# Mutating a minibinder against an Actinomyces Imm26 family immunity protein

The target is an Imm26 family immunity protein from Actinomyces.

Target sequence: MITTRKLERQRRKYKITPPRKGDVFTIPLDDGRVHLGQVIAFERFDLLFYTVVFDLVTTPERAPGLVDRALASRPILAGQTMDALFRPGGWKVVGNRPSDAARFLPAYKMDTPRGIFVKDFLTTRQRPATPEEAEHLPPERSTSPMTFQMALNSFHGLADHLDYFDTMDPDNIITAREVFGD

Starting binder sequence: MKSREILLLFLKEELLNFIKSAGLTNPSTQKKVDEAIAKYADDGDFEAFEKVMNELMKMYRKKKK

A model of the two together, with the target as the first chain:
């Protein structure tokens, strides 16, 4: 069984600095450029978080000055992930701004003994799924930060495309706002 | 369910979805995935997961050539 002490030891071993809600951070491309992303919200156990990456490419040196411009840009990737790459040479926090949770947070379907339900990201709302929702909503899924980087590189032709990356395309993500009516 | 157990579940599903999408669903690849998940569950070392993901991507690039 993995304990809180083991988790803290791993973070020290890899020099991981966990981000906070609203943190704006750089994600590196293989060619040395960076995109900016934002931590939108943590799930109820504060271990995993939902993040959005924006359509603005820059250098690591310029990124801290471009936070607001990036947040005004179109989202190009989104998903639930973990803090494993918030370490030297990896993802780097460069600012913090209020996050637009209502705009970005997803809805998921949930397979239970009582049938298929829909839920929001924070698990504060849930109800039985309609037949259409049961067929078309995705189950809750997390994506490793390495896969986020691969998908981002693929967006620029720096890596091959995989169908799996389409699950992180904001155009393919159904939001809690769409499902629960906000 | 404990936070670490939730993370293990999602990392396991990540690896399985990757091998399905990349067309690498064979017994040897499945064994590598199972071993990485077991090592992560035992000592919490994310390095094993990162290593297996990198190996799978390399295998995928070779398959496409």

Every structure described here, and every gain, loss or tie, is computed rather than measured.

## Helix 2 and the middle of helix 1

In silico, the binder mutation A41F should lower affinity for the target. The alanine, on helix 2, only grazes target I2, and with phenylalanine there the binder cannot be placed reliably. The ring may be too bulky, but there are no trustworthy contacts to confirm that.

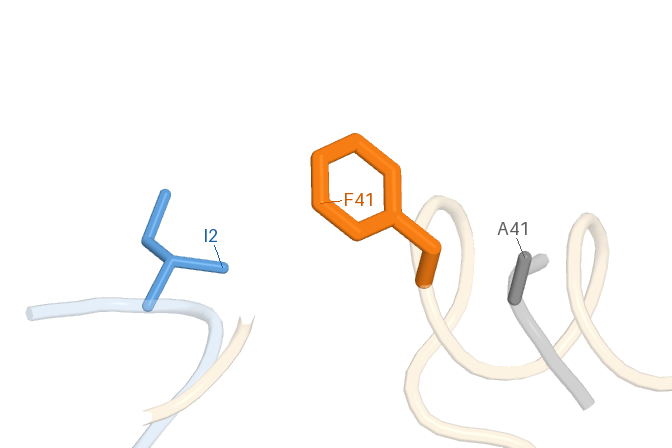
A41F beside target I2, with the old side chain in gray, the new one in orange and the target in blue. Dashes in these pictures mark polar contacts in a single prediction; a bond that most other predictions lack is treated as absent in the text.

For E13Q, the computed call is no real difference from the starting design. Neither side chain at this helix 1 position holds a lasting contact with the target, which probably explains why the charge is dispensable. We keep the glutamate.

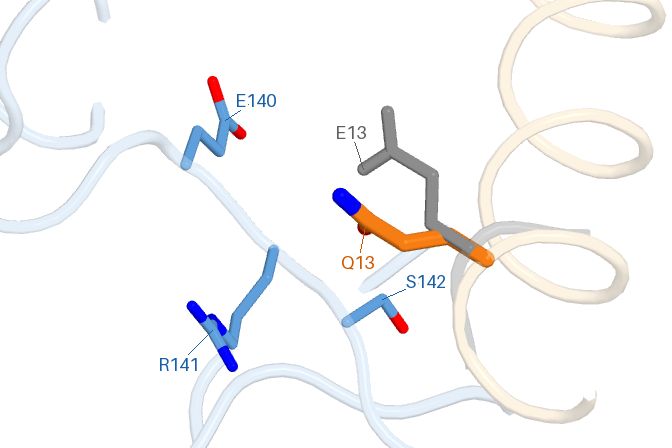
E13Q with target E140, R141 and S142.

The binder with A41W is predicted to be a weaker hit than the starting design. Again, alanine's faint contact with target I2 gives way to an uncertain binding mode. Two aromatic residues with the same result suggest there is little room here, so A41 stays.

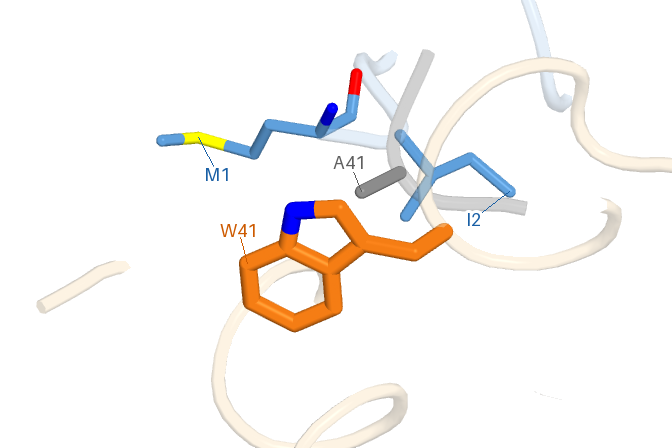
A41W with target M1 and I2.

The predicted effect of L11F is that binding gets neither stronger nor weaker. This helix 1 leucine rests against target M82, and phenylalanine keeps that contact while also reaching target S144. The site seems to accept a larger hydrophobic group without rewarding it, and leucine remains.

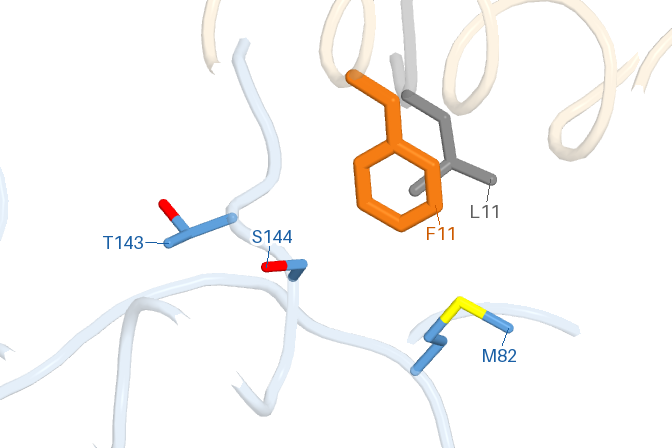
L11F with target M82, T143 and S144.

## Helix 1 along target S144 and Y164

For the E14D mutant, the modelled interface binds better. The glutamate already hydrogen-bonds to target T147 and to both the backbone and side chain of target S144. Aspartate keeps these bonds and adds one to target Y164, while binder Y60 gains one to the backbone of target H161. Being one methylene shorter may seat the carboxylate more neatly among the hydroxyl groups. This becomes the best design so far.

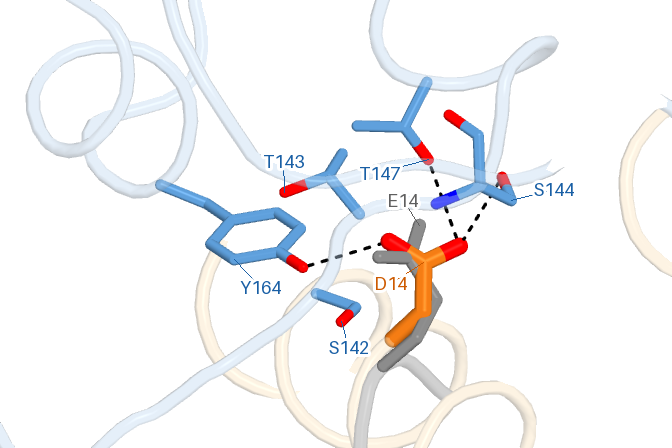
E14D with target S142, T143, S144, T147 and Y164.

In silico, adding F18I should raise affinity. One turn along from binder D14, phenylalanine lies against target M150 and L162, whereas isoleucine touches target L162 and Y164. The smaller aliphatic group may fit better beside the tyrosine ring. The gain comes even though binder Y60 loses its new hydrogen bond, and we carry F18I forward with E14D.

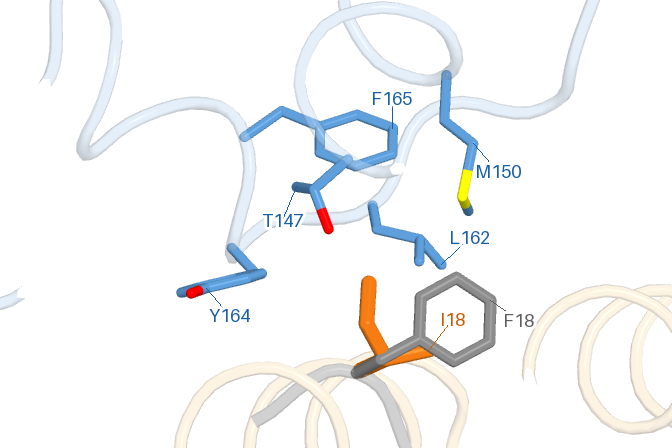
F18I with target T147, M150, L162, Y164 and F165.

For L11V, the computed call is worse than the best design so far. Leucine reaches target M82, but valine makes no consistent contact, presumably because it is too short. Binder F10 also shifts, leaving target L48, E140 and R141 for M82, T143 and S144. We keep leucine.

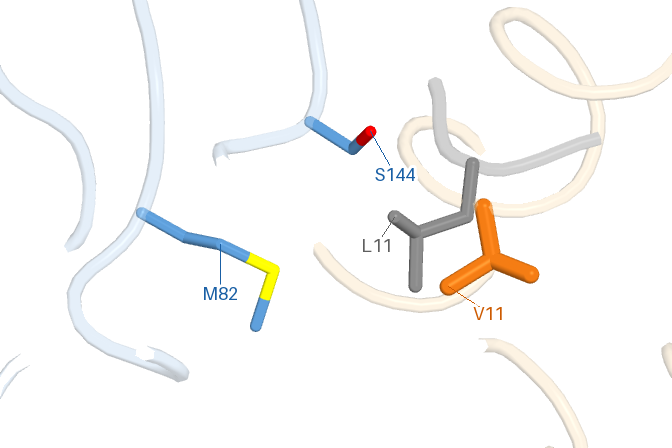
L11V with target M82 and S144.

The binder with I18L is predicted to be comparable to the best design so far. Leucine trades target L162 for M150 while staying against Y164. Either medium-sized aliphatic side chain seems to suit this hydrophobic patch, and isoleucine stays.

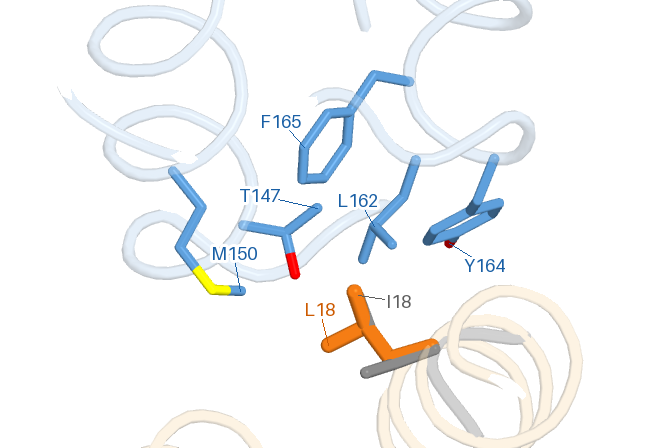
I18L with target T147, M150, L162, Y164 and F165.

## The start of helix 1 and the turn after helix 2

The expected effect of I6R is that binding gets much stronger. Isoleucine, early in helix 1, merely brushes target F45, whereas arginine forms salt bridges with target E43 and E140. A long, positive side chain linking two acids is the likeliest source of the gain. Elsewhere, binder L11 and D14 settle against target S144, and binder A41 forms a backbone-to-backbone hydrogen bond with target I2. I6R joins E14D and F18I in the best design so far.

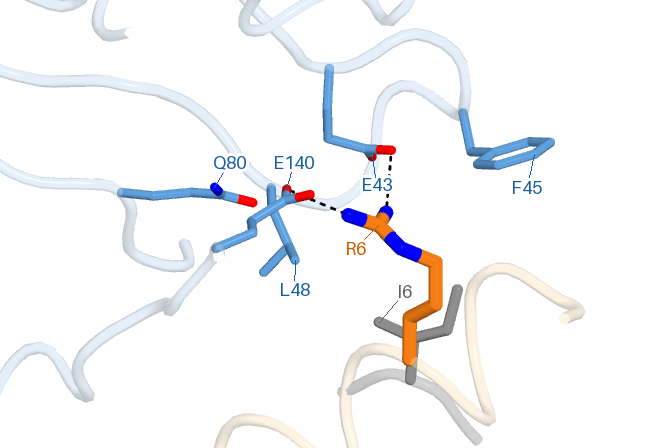
I6R with target E43, F45, L48, Q80 and E140.

For the D43K mutant, the modelled interface binds worse. At the end of helix 2, the aspartate's backbone hydrogen-bonds to target Q10, while lysine only skims target Q10 and Y14. Binder D45 also loses touch with target Q10, and binder A41 loses its backbone bond. Since the original bond uses the main chain, the side chain may act indirectly, by positioning the turn. The aspartate stays.

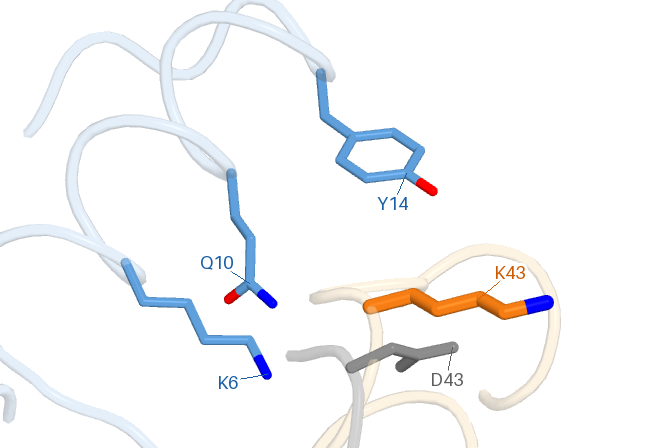
D43K with target K6, Q10 and Y14.

In silico, S3P should leave affinity about where it is. Serine and proline both lean on target F45. Proline is often tolerated in the first turn of a helix, where its missing amide hydrogen matters little, and that may apply here. It is not carried forward.

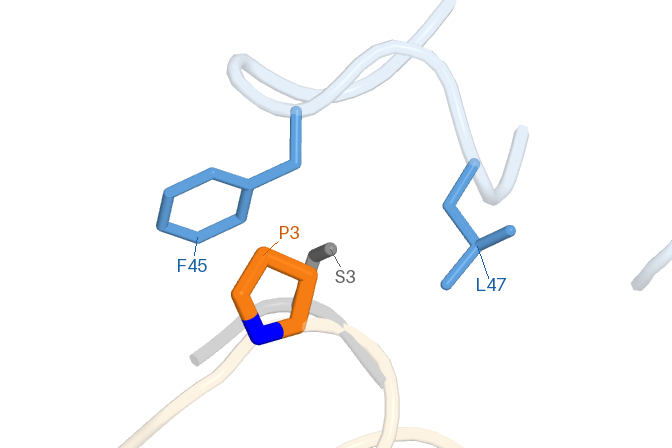
S3P with target F45 and L47.

For D45N, the computed call is no real difference. This loop aspartate touches target Q10, hydrogen-bonds to target Y14 and forms a salt bridge with target K13, whereas asparagine retains only a glancing contact with Y14. Binder D43 takes over the salt bridge, which may compensate. The backbone bond from binder A41 disappears too, so it is probably not essential. We keep D45.

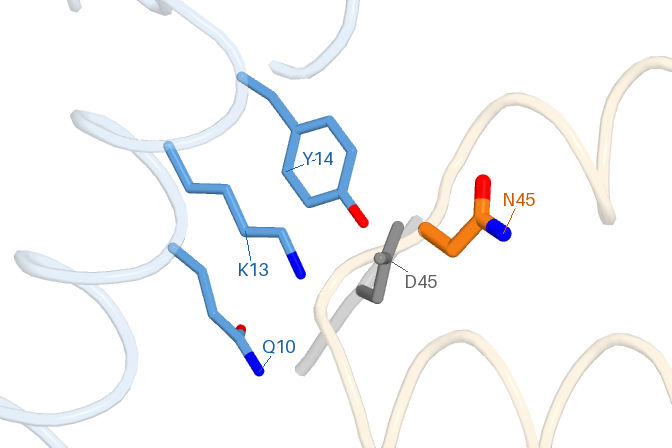
D45N with target Q10, K13 and Y14.

## Helix 3 and its neighbours

The binder with F46A is predicted to be a far weaker hit than the best design so far. At the start of helix 3, the ring nestles among target M82, A84, P145 and M146. Alanine makes only marginal contact with target R87 and M146. The mutation probably leaves a hydrophobic pocket unfilled, and new contacts elsewhere with target T147 do not make up for it. We retain F46.

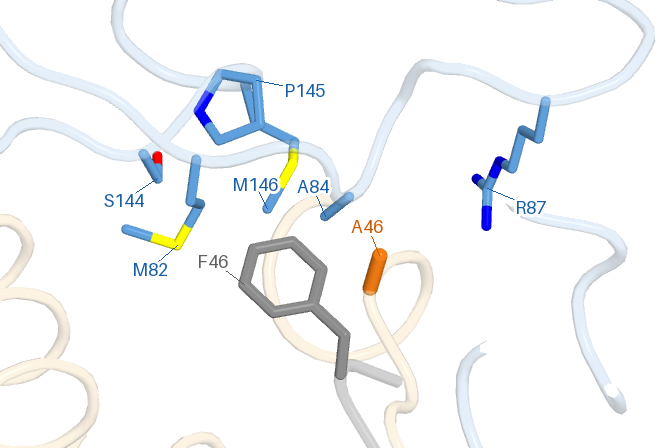
F46A with target M82, A84, R87, S144, P145 and M146.

For the D43Q mutant, the interface is predicted to bind worse. The backbone hydrogen bond to target Q10 dwindles to a light touch, and binder D45 loses its hold on target Q10 and K13. Glutamine is neutral, so lysine's positive charge cannot explain both results at this position. More plausibly, the turn benefits from aspartate's own shape or negative charge, and we leave it in place.

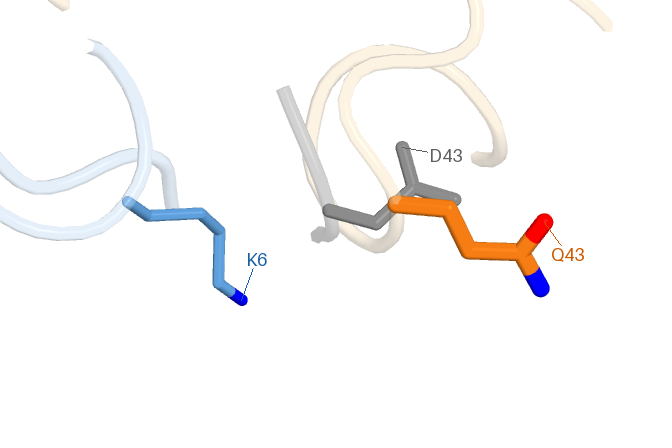
D43Q with target K6.

In silico, F46E should sharply lower affinity. Glutamate gains a salt bridge with target R87 but gives up the ring's contacts with target M82, A84, P145 and M146. Together with the alanine mutant, this suggests that the site needs nonpolar bulk, for which an ion pair is a poor substitute. Phenylalanine stays.

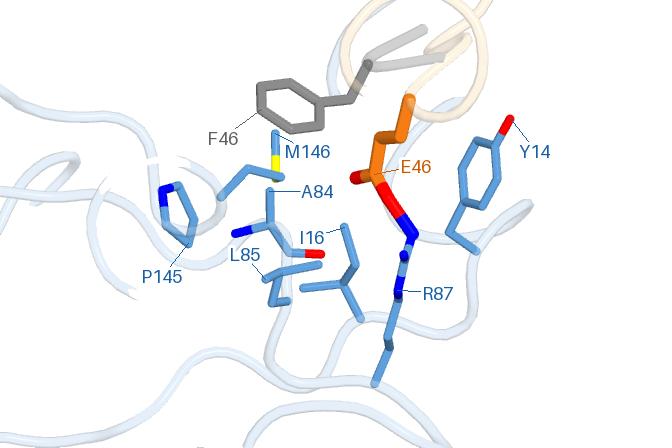
F46E with target A84, L85, R87, P145 and M146.

For L11T, the computed call is far worse. Back on helix 1, leucine now lies against target M82 and S144, while threonine hardly reaches M82. Like valine, it is short and beta-branched, and its hydroxyl may be a further liability beside methionine. The two were tried in different backgrounds, however, so the comparison is loose. Leucine is retained.

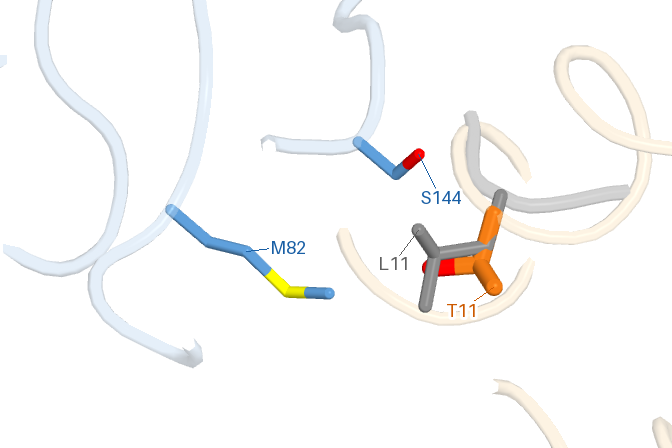
L11T with target M82 and S144.

The binder with R61H is predicted to be on a par with the best design so far. Near the end of helix 3, both arginine and histidine only graze target D160, so there is probably little to lose. Binder Y60 gains a hydrogen bond to that aspartate, while binder S21 and M57 lose some packing. The mutation is not adopted.

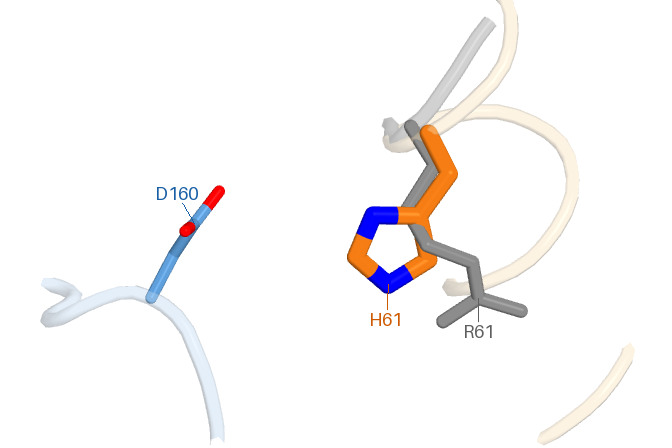
R61H with target D160.

## The interface as a whole

The best design overall combines I6R, E14D and F18I. It is predicted to bind far better than the starting design, and its interface is modelled with confidence.

Final binder sequence: MKSRERLLLFLKEDLLNIIKSAGLTNPSTQKKVDEAIAKYADDGDFEAFEKVMNELMKMYRKKKK

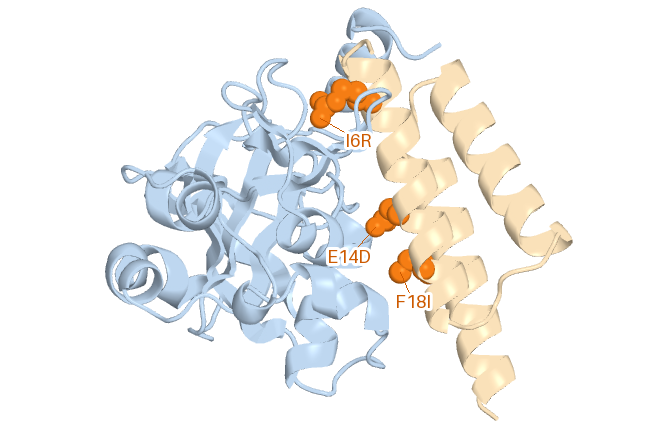
The final complex, with the target in pale blue, the binder in pale orange and the side chains changed by I6R, E14D and F18I as orange spheres.

The predictions favor a hydrophobic centre built around target M82 and M146. That means phenylalanine at binder position 46 and a nonpolar side chain with enough reach, leucine or phenylalanine, at 11. Along helix 1, they favor arginine at 6 to pair with target E43 and E140, aspartate at 14 to meet the hydroxyls of target S144, T147 and Y164, and isoleucine or leucine at 18 against that same tyrosine. At the end of helix 2, they prefer alanine at 41 and aspartate at 43.

Binder positions 3, 13, 45 and 61 each tolerate the one substitution tried. The changes to avoid, by these predictions, are large aromatics at 41, lysine or glutamine at 43, short beta-branched residues at 11, especially threonine, and a small or acidic residue in place of the ring at 46.